The target is the beta-grasp domain of glutamine synthetase from Panulirus argus.

Target sequence: CQAMYIWVDGTGENLRSKTRTLNFTPKSPSELPIWNFDGSSTGQAERSNSDVYLYPVAVYRDPFRLGNNKLVLCETYKYNK

Starting nanobody, numbered sequentially along the chain: DVQLVESGGGLVQPGGSLRLSCAASGFTLTTAITGWFRQAPGKEREFIGAIVDSEGGPFYAVSVKGRFTISRDNSKNTLYLQMNSLRPEDTAVYYCAALRIYRGRIYDPDLYWGQGTLVTVSS

Backbone model:
Amino acid sequence: CQAMYIWVDGTGENLRSKTRTLNFTPKSPSELPIWNFDGSSTGQAERSNSDVYLYPVAVYRDPFRLGNNKLVLCETYKYNK
Amino acid sequence: DVQLVESGGGLVQPGGSLRLSCAASGFTLTTAITGWFRQAPGKEREFIGAIVDSEGGPFYAVSVKGRFTISRDNSKNTLYLQMNSLRPEDTAVYYCAALRIYRGRIYDPDLYWGQGTLVTVSS
């Protein structure tokens, strides 16, 4: 199962994505691992602690890849949230 | 309102190249996941590839990886499909499709579709 995590960037205007392979098919956001990315490359975090966390909030069937693949809408939080 | 218009289809010899365009209106490509599908005669519609953002790049079906390239021009609100090393099995109607994301949510999980443009690869 390919799970594409989708979020809105620091400008609020553009979609961003990151895909991971899961060995199970998630049915709800709570079954999906919290993920992260380096926010310094996107201007969303300072150098000293640049991780930005992706919290799944909704799961949909991937209408492009189809099958049991998923789109995962996420909210973003800095390391202290 | 929301509209996707494909162009650039035609007749090309095997081994040739062709670039398809998809002009979008009624929404901005940066707020959507957009991509290409194709449907050969008598077959089901097949996913080709899609793009979310330029940093992550597009993703592709195995059948076309290495031969097809998806790009977009945000200033023209246009999606492109560059097809190289074309084969007779690439003959199909090619469709542009979009999934719109509104305020971080998907209210309608169905894709928006263009009318299609025919590509014929024949020796």
């Amino acid at each position: 199962c390919q799970a594409m995590y989708i979020w809105v960037d620091g400008t609020g205007e553009n979609l961003r994505s990151k895909t991971r392979t899961l060995n199970f098919t998630p049915k709800s956001p709570s079954e999906l691992p919290i993920w992260n990315f380096d926010g310094s490359s996107t201007g969303q975090a300072e150098r000293s602690n640049s991780d930005v966390y992706l919290y799944p909030v909704a799961v949909y069937r991937d209408p492009f890849r189809l099958g049991n693949n998923k789109l995962v809408l996420c909210e973003t939080y800095k390391y202290n949230k | 309102d929301v509209q996707l218009v494909e162009s650039g289809g035609g007749l090309v010899q095997p081994g040739g190249s062709l670039r398809l365009s998809c002009a979008a209106s009624g929404f901005t490509l940066t707020t959507a996941i957009t991509g290409w599908f194709r449907q050969a005669p008598g077959k089901e519609r097949e996913f080709i590839g899609a793009i979310v953002d330029s940093e992550g790049g597009p993703f592709y079906a195995v059948s076309v990886k290495g031969r097809f390239t998806i790009s977009r021009d945000n200033s023209k609100n246009t999606l492109y499909l560059q097809m190289n090393s074309l084969r007779p099995e690439d003959t199909a109607v090619y469709y542009c499709a979009a999934l719109r994301i509104y305020r971080g949510r998907i209210y309608d999980p169905d894709l928006y579709w263009g009318q299609g443009t025919l590509v014929t690869v024949s020796s």

All structures and binding outcomes here are computed predictions, with nothing measured.

## Round 1: T31L

The binder's T31, in CDR1, only grazes target E13 and L15. Status of T31L: predicted affinity improves over the starting design.

The leucine packs against target V8, E13 and N14, probably because a longer nonpolar side chain reaches surface that threonine leaves uncovered. Although two CDR3 contacts lapse, this design becomes the parent sequence.

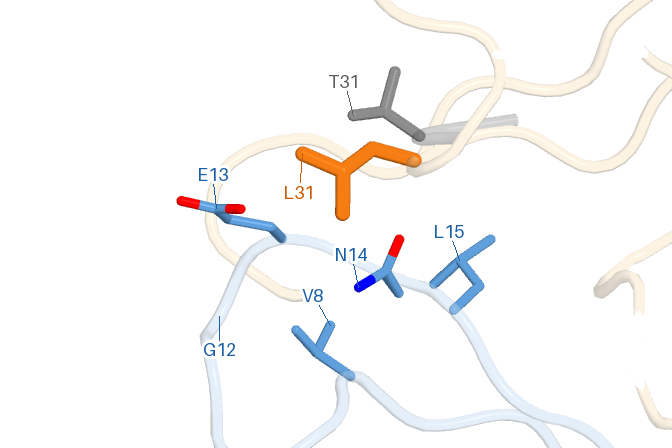
T31L beside target V8, E13, N14 and L15, with the old side chain gray, the new one orange and target residues blue. Only one of the repeated predictions is pictured each time, with dashes for its possible hydrogen bonds; some don't hold up in repeat predictions, and the text doesn't count them.

## Round 2: T30S

Binder T30 in CDR1 rests on target N14 and hydrogen-bonds to the backbones of E13 and L15. Given T30S, the binder will likely bind slightly worse than the parent sequence.

Serine keeps both hydrogen bonds but loses the N14 packing, which suggests a small contribution from threonine's methyl group. T30 stays.

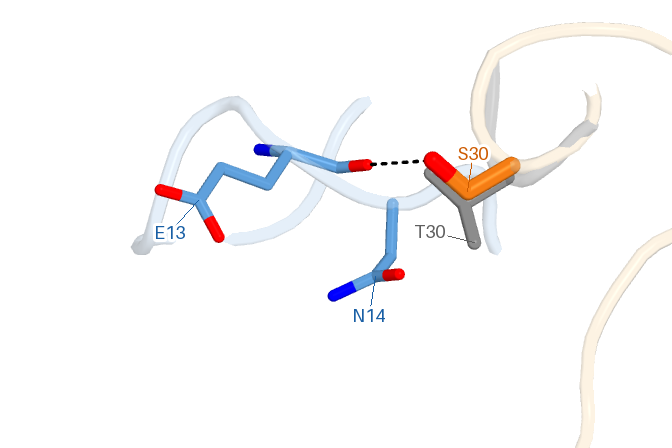
T30S beside target E13 and N14.

## Round 3: T30L and F59Q

T30L replaces the same threonine, while F59Q removes a CDR2 ring lying against target M4 and R65. The resulting interface is likely worse than that of the parent sequence.

L30 keeps only the backbone bond to target L15. Q59 leaves target M4, stays against R65 and hydrogen-bonds to T19 and R65. Losing either the threonine hydroxyl or the aromatic packing could explain the decline, and neither mutation is kept.

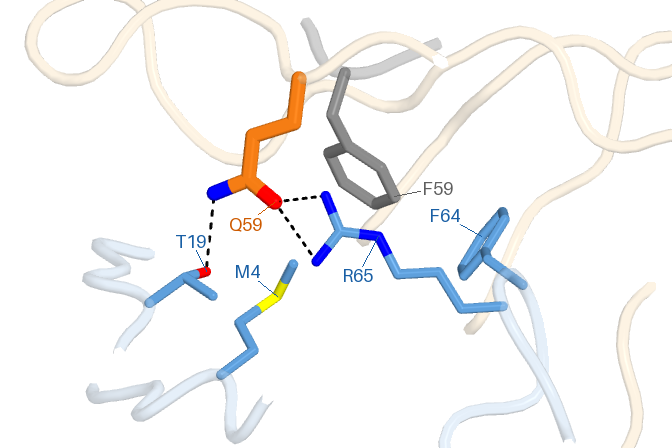
F59Q among target M4, T19, F64 and R65.

## Round 4: V52L

Binder V52 in CDR2 sits on target strand residues M4, L15, R16 and S17. With V52L, predicted affinity falls below that of the parent sequence.

Leucine trades target M4 for I6, while binder I33 loses I6 and binder D53 loses its salt bridge to target R16. The extra bulk may unsettle its neighbors, despite some new contacts nearby. V52 stays.

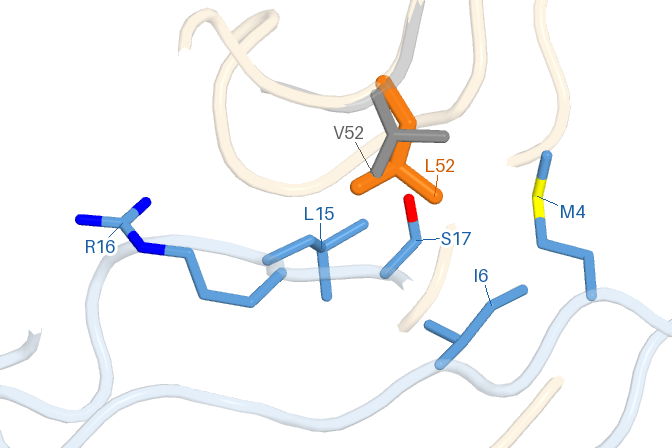
V52L against target M4, I6, L15, R16 and S17.

## Round 5: D110E

Binder D110 in CDR3 has no lasting contact with the target. If given D110E, the binder will likely bind about as well as the parent sequence.

Glutamate finds no partner either, and keeping the same charge outside the interface presumably changes little. The mutation is not carried forward.

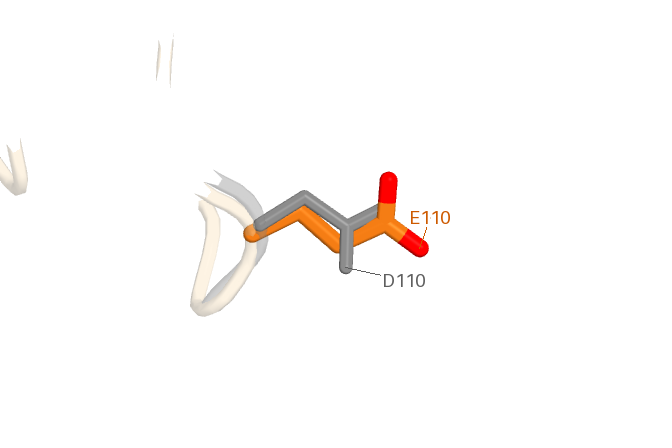
D110E, with no target residue near enough to draw.

## Round 6: A32F

Binder A32 in CDR1 just brushes target L15. The modeled interface with A32F is worse than that of the parent sequence.

The ring makes no more of that contact, while binder L31 loses target N14 and binder I33 loses target L71. A bulky residue here may distort the loop, so A32 stays.

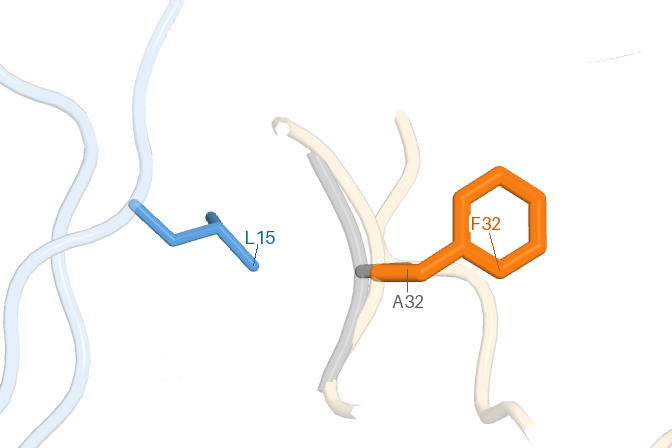
A32F near target L15.

## Round 7: I33Y

Binder I33 in CDR1 touches the hydrophobic target residues I6, F64 and L71. Status of I33Y: computed affinity rises above that of the parent sequence.

Tyrosine gives up I6 but keeps F64 and L71, adds target M4 and D62, and hydrogen-bonds to D62. A ring tipped with a hydroxyl seems to suit a greasy patch with an acidic edge. Binder D53 also swaps its salt bridge with target R16 for hydrogen bonds to S17. I33Y joins the parent sequence.

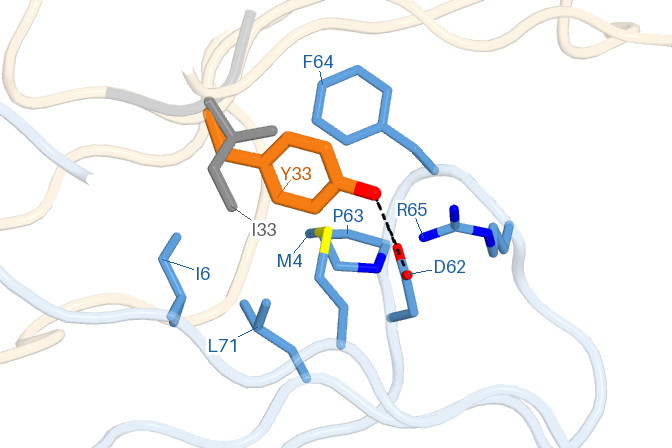
I33Y among target M4, I6, D62, F64 and L71.

## Round 8: T28S and G56T

Neither binder T28 in CDR1 nor G56 in CDR2 holds a steady target contact. With T28S and G56T, the binder will likely bind slightly better than the parent sequence.

T56 hydrogen-bonds to the backbone of target S17, while S28 remains unengaged. That bond is a plausible cause, but the two effects cannot be separated. Both mutations are kept.

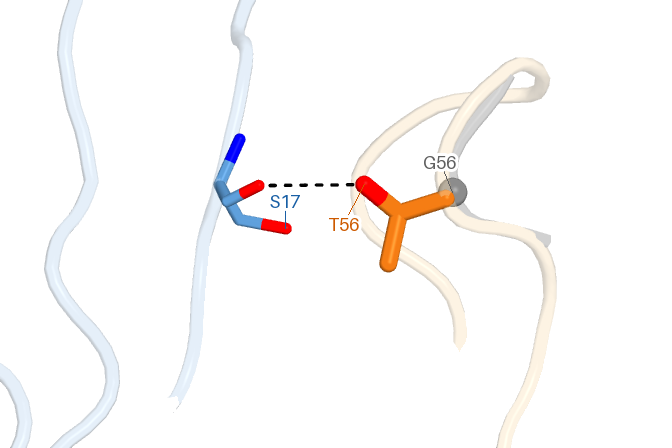
G56T beside target S17.

## Round 9: T30H and R105H

Binder T30 still engages target E13, N14 and L15, while R105 in CDR3 skims target L73. The interface with T30H and R105H is likely poorer than that of the parent sequence.

Both histidines make only glancing contact. The hydrogen bonds at position 30 vanish, and binder L31 loses its packing on target E13, N14 and L15. This suggests a dislodged CDR1, though R105H may contribute. Both are dropped.

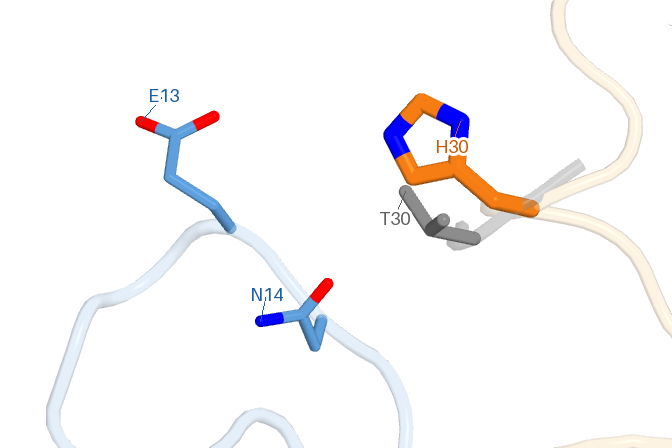
T30H near target E13 and N14.

## Round 10: L31T and Y33M

Binder L31 now covers target E13, N14 and L15, and Y33 meets target M4, D62, F64 and L71. With L31T and Y33M, predicted affinity is lower than for the parent sequence.

T31 scarcely reaches the target. M33 keeps the hydrophobic partners but loses D62. Both losses probably matter, given rounds 1 and 7, and the parent sequence stands.

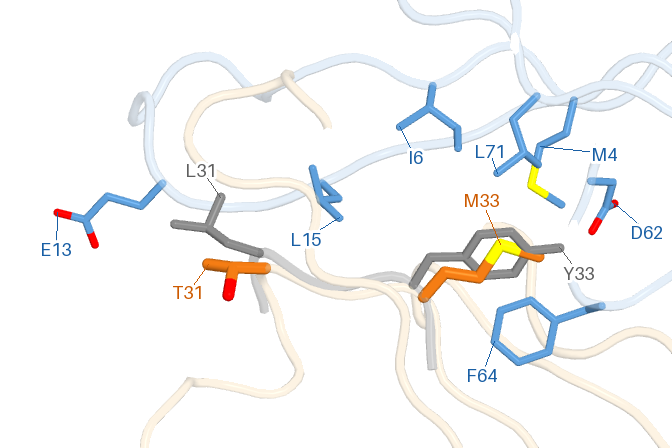
L31T and Y33M with target M4, E13, L15, D62, F64 and L71.

## Round 11: Y33R and I106P

Binder Y33 bonds to target D62 beside the hydrophobic patch, and I106 in CDR3 leans on target Y60. Given Y33R and I106P, the binder will likely bind far worse than the parent sequence.

The binder cannot be placed reliably, so no contacts can be read. Burying a charge may be costly, proline may bend CDR3, or both. Neither is kept.

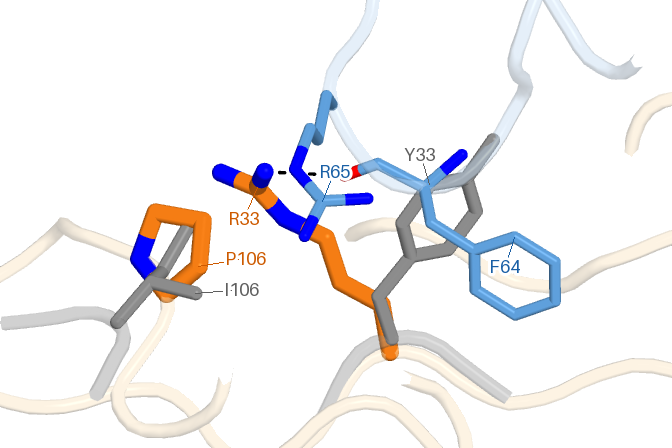
Y33R and I106P with target F64 and R65, the old binder overlaid on the new pose.

## Round 12: I106M

This round changes only binder I106, the neighbor of target Y60. The interface with I106M is predicted to be worse than that of the parent sequence.

Methionine still touches Y60, and other CDR3 residues gain packing, so the contacts do not explain the result. I106 stays.

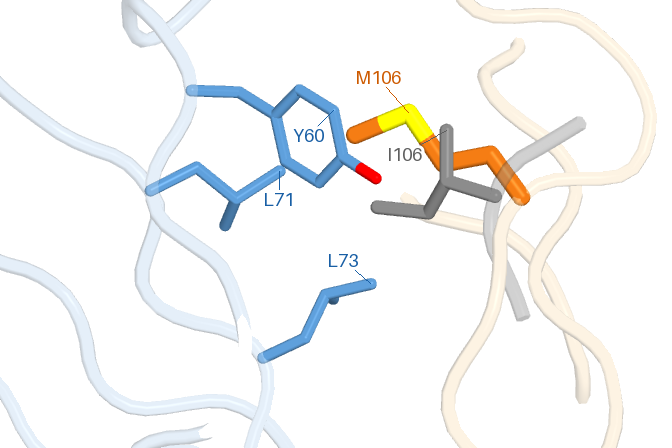
I106M near target Y60, L71 and L73.

## Round 13: T34S and I101V

Binder T34 in CDR1 grazes target F64, and I101 in CDR3 lies against target L15. Status of the pair: predicted affinity improves slightly over the parent sequence.

Both smaller residues keep those contacts. Binder L31 gains target V8, and binder L99 gains target P63 and L71. Trimming may let the loops settle closer, though neither mutation can be credited alone. Both are carried forward.

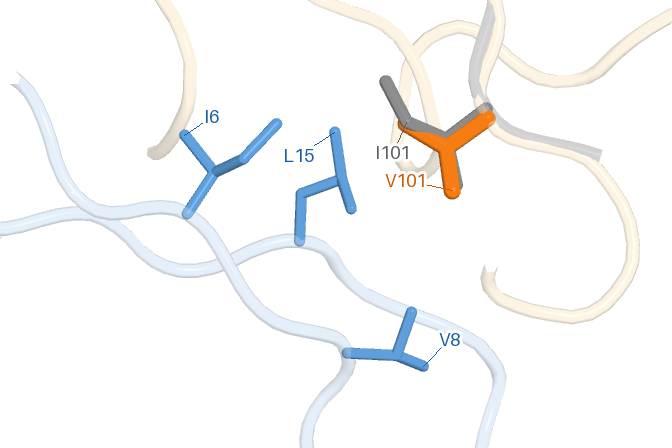
I101V near target I6, V8 and L15.

## Round 14: D53M

Binder D53 in CDR2 again forms a salt bridge with target R16, alongside hydrogen bonds to S17. With D53M, the binder will likely bind much like the parent sequence.

Methionine packs along target N14 and R16 and bonds to S17 through its own backbone. The added packing may offset the lost charge pair. D53 stays.

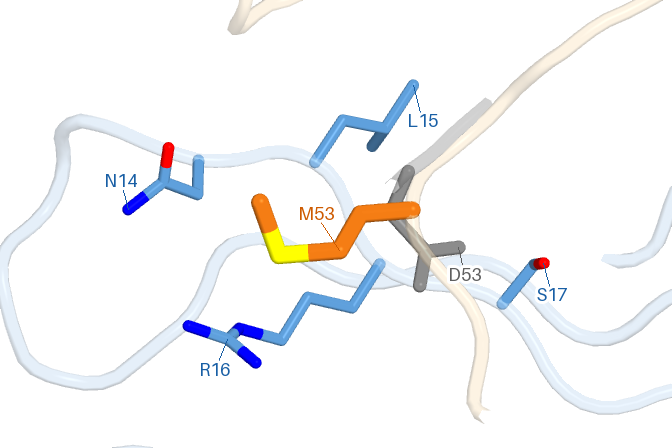
D53M beside target N14, L15, R16 and S17.

## What the predictions favor

The best design carries T28S, T31L, I33Y, T34S, G56T and I101V. It is predicted to bind far better than the start, with moderate confidence in the modeled interface.

Final sequence: DVQLVESGGGLVQPGGSLRLSCAASGFSLTLAYSGWFRQAPGKEREFIGAIVDSETGPFYAVSVKGRFTISRDNSKNTLYLQMNSLRPEDTAVYYCAALRVYRGRIYDPDLYWGQGTLVTVSS

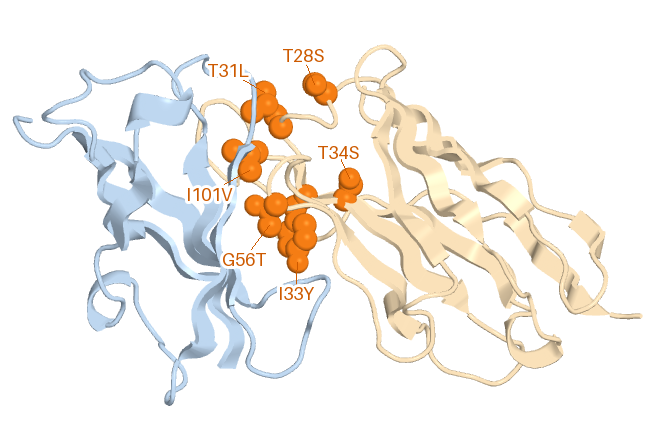
The final complex, with the target pale blue, the binder pale orange and side chains that differ from the start as orange spheres.

The predictions favor hydrophobic cover around target F64, supplied by binder Y33, F37, F47, A50, A97 and L111. Tyrosine does best at position 33, where it also hydrogen-bonds to target D62. In CDR3, isoleucine at 106 is preferred against target Y60.

Along target E13 to S17, they favor a hydrogen-bonding threonine at binder position 30, a leucine for reach at 31 and a compact valine at 52. Binder D53 and E55 pair with target R16, although methionine serves about equally at 53.

They disfavor replacing binder T30, adding bulk at 32 or 52, and methionine at 106. The combination most strongly disfavored is arginine at 33 with proline at 106.